The target is a hemerythrin-like domain-containing protein from Rhizobium.

Target sequence: MDMIATQPPLAELEEKYRELASWCDVMQALADFLPCHIDAQVSDNIRANLVALVDRIHGLEEAFLFPAIAGCYGCETAAEIAIERRRKDRQHDRDATQNLVNIFHDLQSNSSELRSETIAYTLRSLAQRMRRHIAAESELLNLLRRKAA

Starting minibinder: SKKRLKEVIKRIKEAIKNGIDFLQALDFVMEIAEILREEGKEPELFNGMVRILLGAPGKDYDDIDFDKYLN

Modelled complex:
């Protein structure tokens, strides 16, 4: 109950947002250098780290960020709508992560159904969407920090 | 230029020796990507660096032939 007052979880969330932004940059670089050969070890390592990152972000948001949002609203219904919108955004990020995993699996084989141009577009679109979600949540964290000051 | 690549590779080797973490690895991938964009270098070098930085856990990097990519 008192973990919000210490703010280690919000500091961790900020660090995880920076890590996800770095991933967005790497996805764009991968798109720039297609066709590229991504072997199974690289694909597995990226999948494990990216999935874990998105899951950890969502967990920190549910446990610490969303309750702080609820405390900022004067109307419980407005707070619920804002939180549900963010849950949907996070679900889209989870779906995008699975799409990326499928893309890397296709890049391991010569039997890929996707062309390099389609893969590049998908990587850039995933990166852009995730970056927009990070920016929205970073703005919210900044507002919460100002309120606490 | 070859000089920029050699300098970054030297820093990568030192970071790996000192226990590179995943975020550092992502930053180095981006440094390599930027140099390659400016010089027009090909996906093979980028793929090699991605494999070293993101995919080869516990690999002995002394066995990696960086000269293959610089010459």
């Amino acid at each position: 109950m008192d973990m919000i007052a210490t703010q280690p979880p919000l500091a961790e969330l900020e660090e995880k947002y920076r890590e996800l932004a770095s991933w967005c940059d790497v996805m764009q670089a991968l798109a720039d250098f297609l066709p590229c050969h991504i072997d199974a070890q690289v694909s597995d390592n990226i999948r494990a780290n990216l999935v874990a990152l998105v899951d950890r972000i969502h967990g920190l948001e549910e446990a610490f960020l969303f309750p702080a949002i609820a405390g900022c609203y004067g109307c419980e219904t407005a707070a619920e709508i804002a939180i549900e919108r963010r849950r949907k955004d996070r679900q889209h990020d989870r779906d995008a992560t699975q799409n990326l995993v499928n893309i890397f699996h296709d890049l391991q084989s010569n039997s890929s159904e996707l062309r390099s141009e389609t893969i590049a577009y998908t990587l850039r679109s995933l990166a852009q969407r995730m970056r927009r979600h990070i920016a929205a949540e970073s703005e919210l964290l900044n507002l919460l920090r100002r309120k606490a000051a | 230029s070859k000089k920029r690549l050699k300098e970054v590779i030297k820093r990568i080797k030192e970071a790996i020796k000192n226990g590179i973490d995943f975020l550092q690895a992502l930053d180095f991938v981006m440094e390599i990507a930027e140099i390659l964009r400016e010089e027009g270098k090909e996906p093979e070098l980028f793929n090699g660096m991605v494999r070293i930085l993101l995919g080869a856990p516990g690999k002995d990097y002394d066995d990696i032939d960086f000269d293959k990519y610089l010459n």

Every structure and outcome here comes from computer prediction, and none has been measured in an experiment.

## Mutant 1: position 23

Replacing binder Leu23 with Phe lowers predicted affinity. In the binder's second helix, leucine rests against target Glu19. The ring keeps that contact and reaches target Leu53, while binder Gly55 gains a backbone hydrogen bond to target Asn45. These additions do not explain the loss, and the starting design remains the parent.

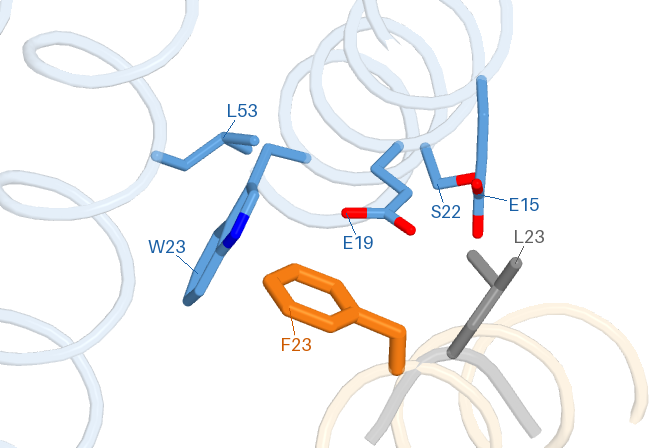
Leu23 to Phe near target Glu19 and Leu53, with the old side chain gray, the new one orange and target residues blue. These views use one predicted model apiece and draw its polar contacts as dashes; some don't hold up in repeat predictions, and the text doesn't count them.

## Mutant 2: positions 23, 37 and 47

Together, Leu23 to Phe, Arg37 to Lys and Asn47 to Met raise predicted affinity. Phe23 still meets target Glu19. Lys37 preserves the salt bridge to target Asp32 and adds packing against Asp32 and Phe33. In the third helix, Met47 extends asparagine's contact with target Cys36 to Leu30, plausibly a good setting for a nonpolar chain. No single replacement can be credited, and all three enter the new parent.

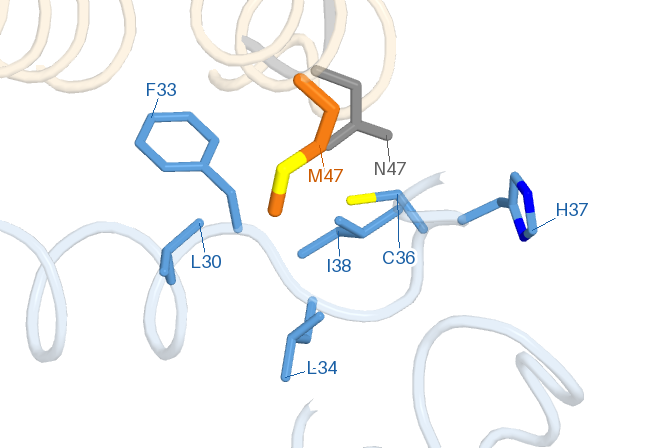
Asn47 to Met beside target Leu30, Phe33 and Cys36.

## Mutant 3: position 56

Ala56 to Leu is expected to hurt binding. At this third-helix position, both side chains only graze target Gln41. The larger hydrophobic group finds no new partner, though the contacts give no clear cause for the decline. Alanine stays.

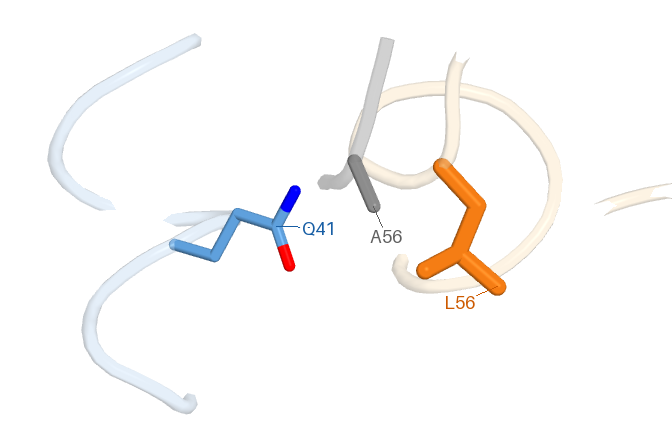
Ala56 to Leu near target Gln41.

## Mutant 4: position 47

With Met47 to Leu, predicted affinity is lower. Leucine gives up target Leu30 and Cys36 and lies against His37, Ile38 and Val42 instead. Despite new contacts elsewhere, methionine's longer, unbranched chain appears to fit this site better, and it is retained.

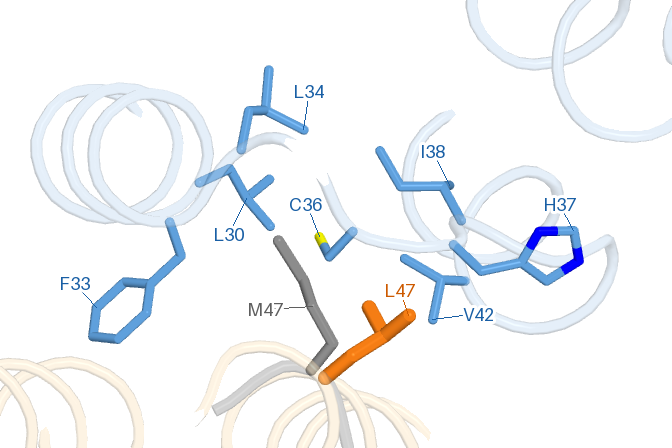
Met47 to Leu among target Leu30, Cys36, His37, Ile38 and Val42.

## Mutant 5: position 46

Phe46 to His makes predicted affinity much lower. In the parent, this third-helix ring sits against target Ala29, Leu30 and Phe33, an entirely nonpolar patch. The mutant cannot be placed confidently on the target, suggesting that a smaller, polar ring is a poor substitute. Phe46 stays.

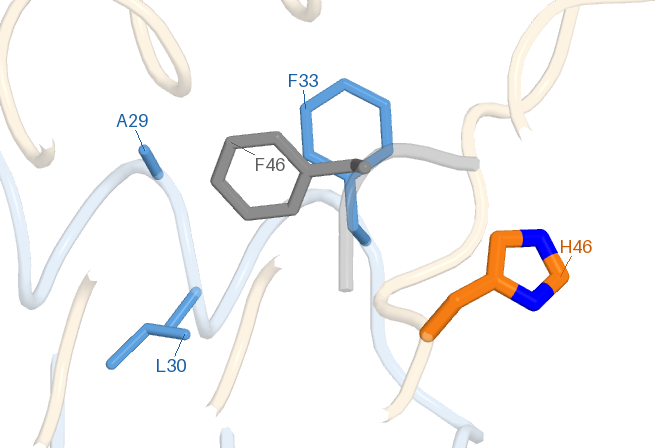
Phe46 to His, laid onto the parent's pose, with target Ala29, Leu30 and Phe33.

## Mutant 6: positions 22, 30 and 41

The combination of Phe22 to Ala, Met30 to Tyr and Lys41 to Phe is expected to hurt. Ala22 loses the ring's contacts with target Trp23 and Asn49 and only brushes Glu19. Of methionine's target partners, Asp25, Val26 and Ala29, Tyr30 keeps just Asp25. Phe41 still meets target Phe33 but lacks lysine's hydrogen bond to the Asp32 backbone. Any of these losses could matter, and none of the replacements is kept.

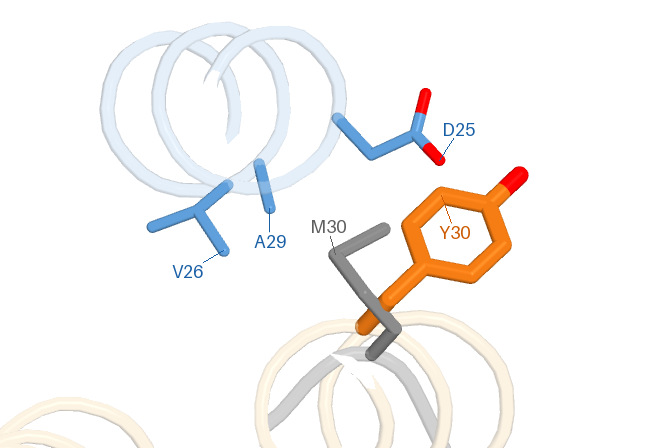
Met30 to Tyr beside target Asp25, Val26 and Ala29.

## Mutant 7: position 43

Predicted affinity falls sharply with Pro43 to Val. Proline makes only glancing contact with target Phe33, Pro35 and Cys36, yet the mutant has no reliable binding orientation. Proline's rigid backbone may set the start of the third helix, which carries Phe46. The parent is unchanged.

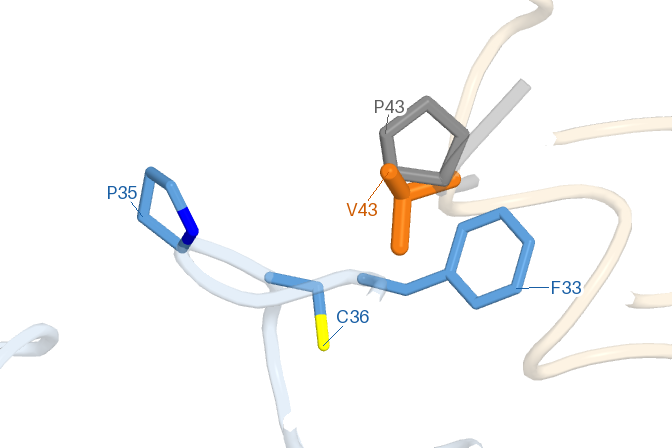
Pro43 to Val near target Phe33, Pro35 and Cys36.

## Mutant 8: position 41

Lys41 to Tyr leaves predicted affinity about the same. From a binder loop, both residues lie against target Phe33, and the hydrogen bond moves from the target backbone at Asp32 to that at Phe33. Tyrosine seems to do an equivalent job, so lysine remains.

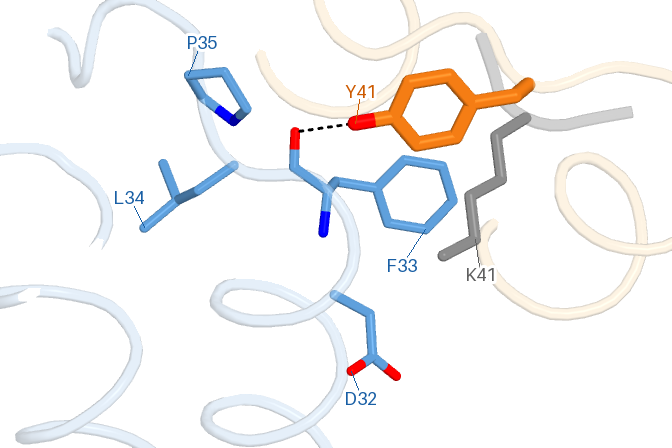
Lys41 to Tyr beside target Asp32 and Phe33.

## Mutant 9: positions 23, 36 and 46

Phe23 to Glu, Leu36 to Ala and Phe46 to Arg are together expected to hurt greatly. No dependable complex emerges. Judging from the parent, Glu23 would face the like charge of target Glu19, Ala36 would cover less of target Phe33, and Arg46 would bring charge to the nonpolar patch. Their effects cannot be separated, and all are discarded.

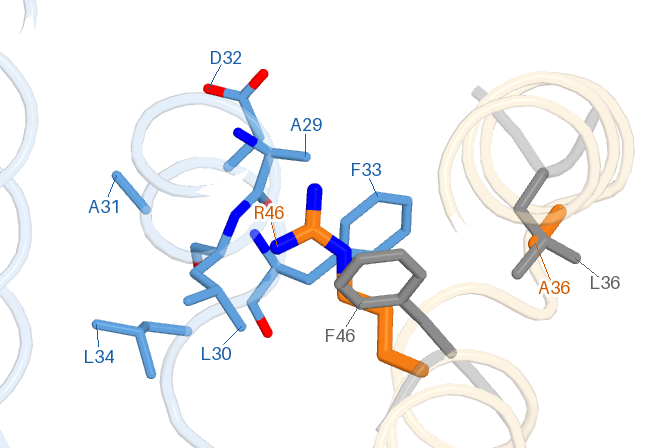
Phe46 to Arg and Leu36 to Ala, laid onto the parent's pose, near target Ala29, Leu30 and Phe33.

## Mutant 10: position 46

For Phe46 to Leu, predicted affinity is far lower. Leucine is nonpolar, but the mutant's position on the target becomes uncertain. Hydrophobicity alone therefore seems insufficient against target Ala29, Leu30 and Phe33, where the ring's size and flat shape probably matter. Phenylalanine is retained.

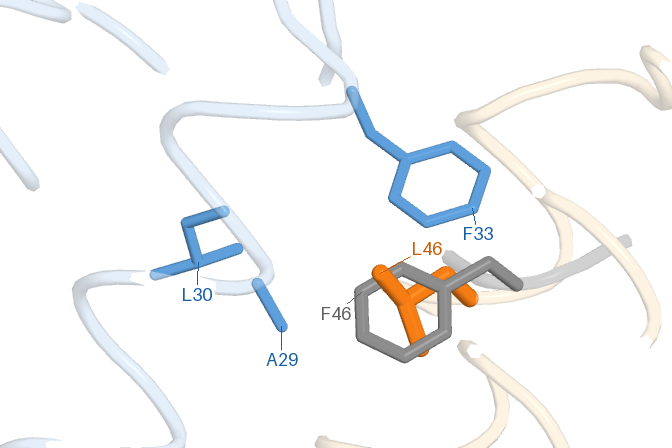
Phe46 to Leu with target Ala29, Leu30 and Phe33.

## Mutant 11: position 30

Met30 to Val is expected to help. This second-helix residue keeps target Asp25 and Val26 but releases Ala29. Binder Leu26, Val50 and Leu54 gain contacts with target Val26, Val42 and Asn45, respectively. A compact side chain may let the helices settle closer, although mutant 8 gained those same contacts without benefit. Val30 joins the parent.

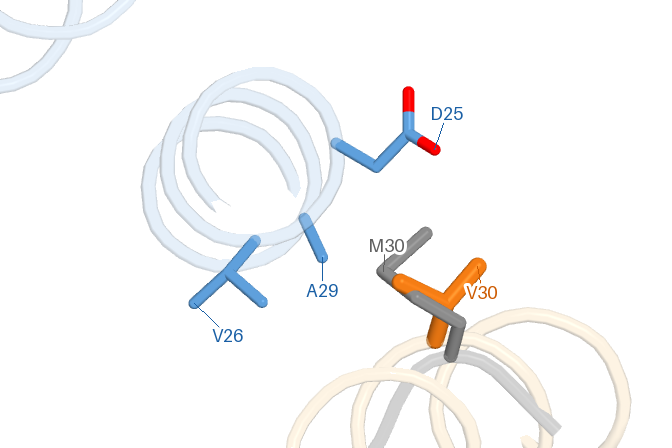
Met30 to Val beside target Asp25, Val26 and Ala29.

## Mutant 12: position 42

Predicted affinity is lower with Glu42 to Tyr. Either loop residue scarcely reaches target Phe33. Elsewhere, binder Val50 and Leu54 lose their new packing, while Gly55 gains a backbone hydrogen bond to target Asn45. The effect may be an indirect shift of the third helix. Glutamate stays.

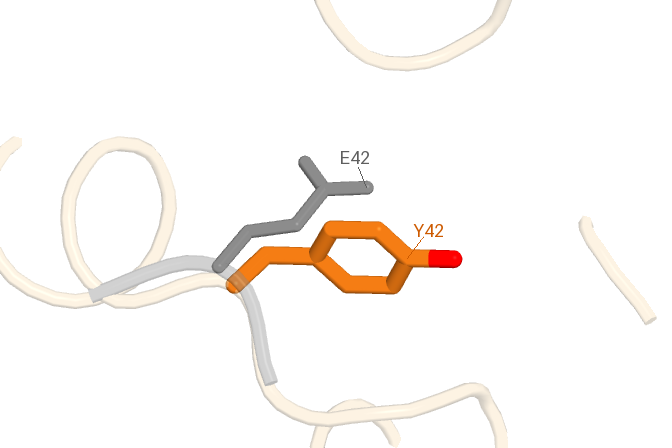
Glu42 to Tyr, with no target residue close enough to be drawn.

## Mutant 13: position 51

Arg51 to Ala gives higher predicted affinity. In the third helix, arginine forms a salt bridge with target Asp39 and leans on Val42. Alanine instead packs against Asp39 and makes a backbone hydrogen bond to target Gln41. Binder Tyr69 also reaches Asp39, though Leu54 loses its hydrogen bond to target Asn45. An exposed salt bridge competes with water, so a closer fit may be worth more. Ala51 is carried forward.

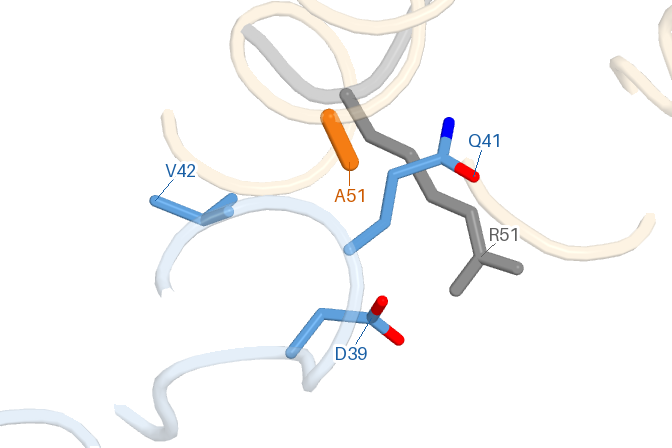
Arg51 to Ala near target Asp39, Gln41 and Val42.

## Mutant 14: position 46

Phe46 to Gln is expected to hurt severely. The mutant finds no convincing placement on the target. A flexible, polar amide is presumably ill suited to replace a ring against target Ala29, Leu30 and Phe33, and the parent stands.

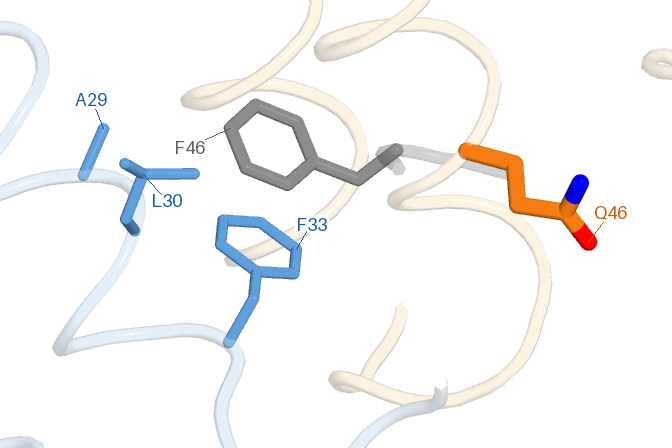
Phe46 to Gln, laid onto the parent's pose, with target Ala29, Leu30 and Phe33.

## Mutant 15: positions 37, 46 and 55

With Lys37 to Asn, Phe46 to Ile and Gly55 to Gln, predicted affinity drops steeply. The binding mode is unresolved. Asparagine cannot form lysine's salt bridge to target Asp32, and glutamine adds bulk where glycine skims target Gln41 and Asn45. Earlier mutants suggest that losing Phe46 could suffice, but isoleucine is not tested alone. None is kept.

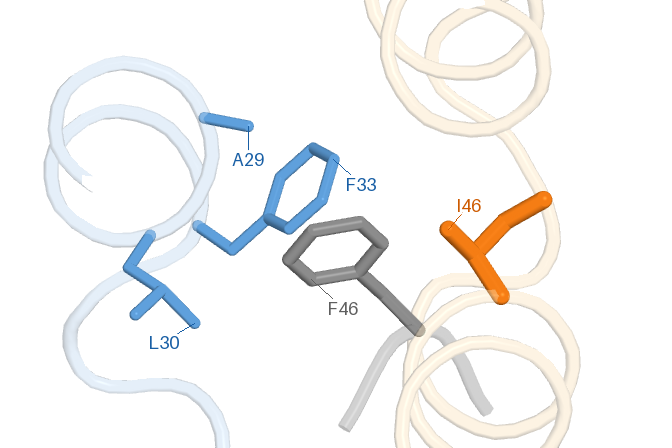
Phe46 to Ile with target Ala29, Leu30 and Phe33.

## Mutant 16: position 59

Lys59 to Arg has essentially no effect on predicted affinity. Both side chains are positively charged and make only marginal contact with target Gln41 from a binder loop. Lysine stays.

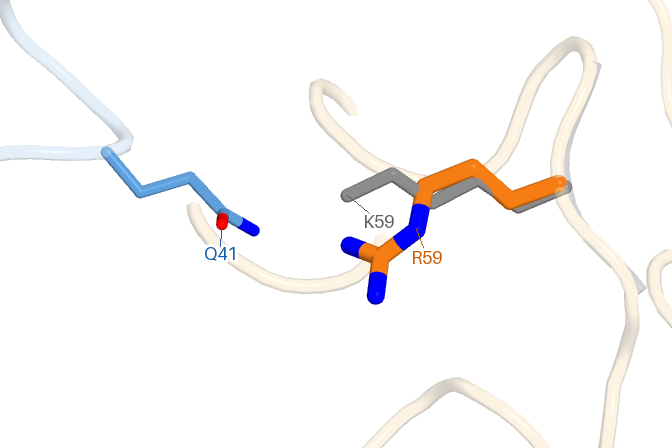
Lys59 to Arg near target Gln41.

## Mutant 17: position 26

Predicted affinity is higher with Leu26 to Ala. Leucine, in the second helix, contacts target Ser22, Trp23 and Val26, while alanine keeps only Ser22. However, binder Phe22 trades target Asn49 for Glu19 and Ser22, and binder Phe23 reaches target Glu15. Removing bulk may let these rings settle against the target helix. Ala26 enters the parent.

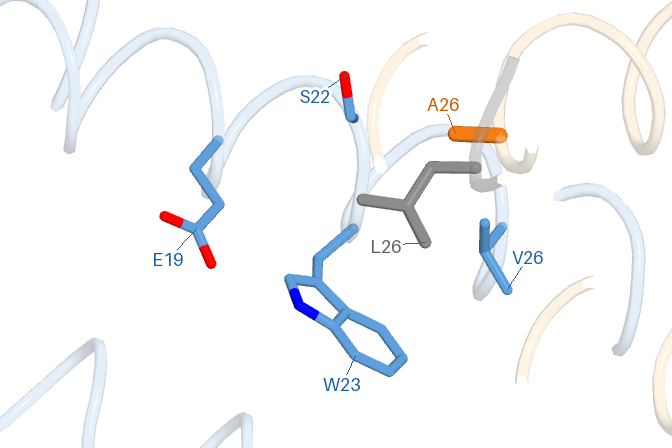
Leu26 to Ala among target Glu19, Ser22, Trp23 and Val26.

## Mutant 18: position 54

Leu54 to Gln is expected to hurt. In the current parent, this third-helix leucine contacts target Trp23, Val42 and Asn45, and again has its backbone hydrogen bond to Asn45. Glutamine adds another hydrogen bond to Asn45 but loses Val42. Binder Val29 and Val50 also lose target Val26 and Leu30, respectively. The polar gain apparently fails to repay the nonpolar losses, so leucine stays.

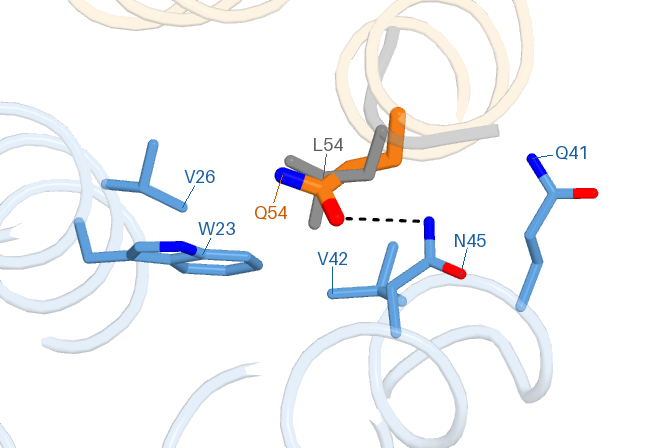
Leu54 to Gln near target Trp23, Val42 and Asn45.

## The resulting design

Mutant 17 is the best overall, with a confidently modelled interface and far higher predicted affinity than the start. It carries Leu23 to Phe, Leu26 to Ala, Met30 to Val, Arg37 to Lys, Asn47 to Met and Arg51 to Ala.

Final sequence: SKKRLKEVIKRIKEAIKNGIDFFQAADFVVEIAEILKEEGKEPELFMGMVAILLGAPGKDYDDIDFDKYLN

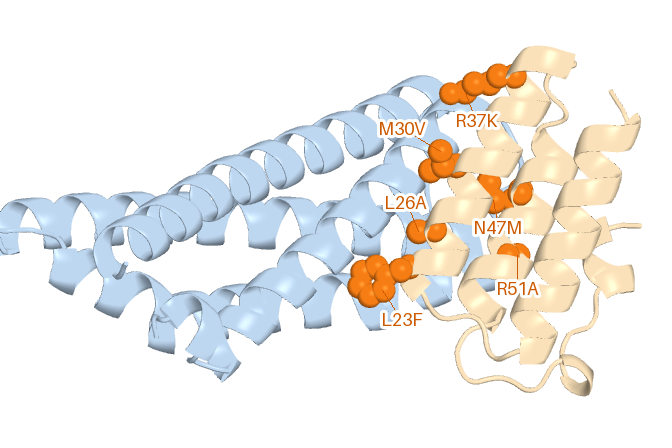
The whole final complex, target pale blue and binder pale orange, with side chains that differ from the start as orange spheres.

## What this target wants

The predictions favor a nonpolar center, with binder Phe46 against target Ala29, Leu30 and Phe33, supported by Pro43. They prefer methionine to leucine at binder position 47, beside target Leu30 and Cys36, and leucine to glutamine at 54, against target Trp23 and Val42.

Small side chains are favored at binder positions 26, 30 and 51, facing target Ser22, Asp25 and Asp39, respectively. Around them, binder Phe22 and Phe23 lie along the target helix near Glu19, and Lys37 pairs with target Asp32, although their individual benefits are not established. Binder position 41 accepts lysine or tyrosine, each combining packing with a hydrogen bond to the target backbone.

The predictions argue against replacing Phe46 or Pro43, adding large hydrophobic groups at the peripheral binder positions 42 and 56, and trading nonpolar packing for an extra hydrogen bond.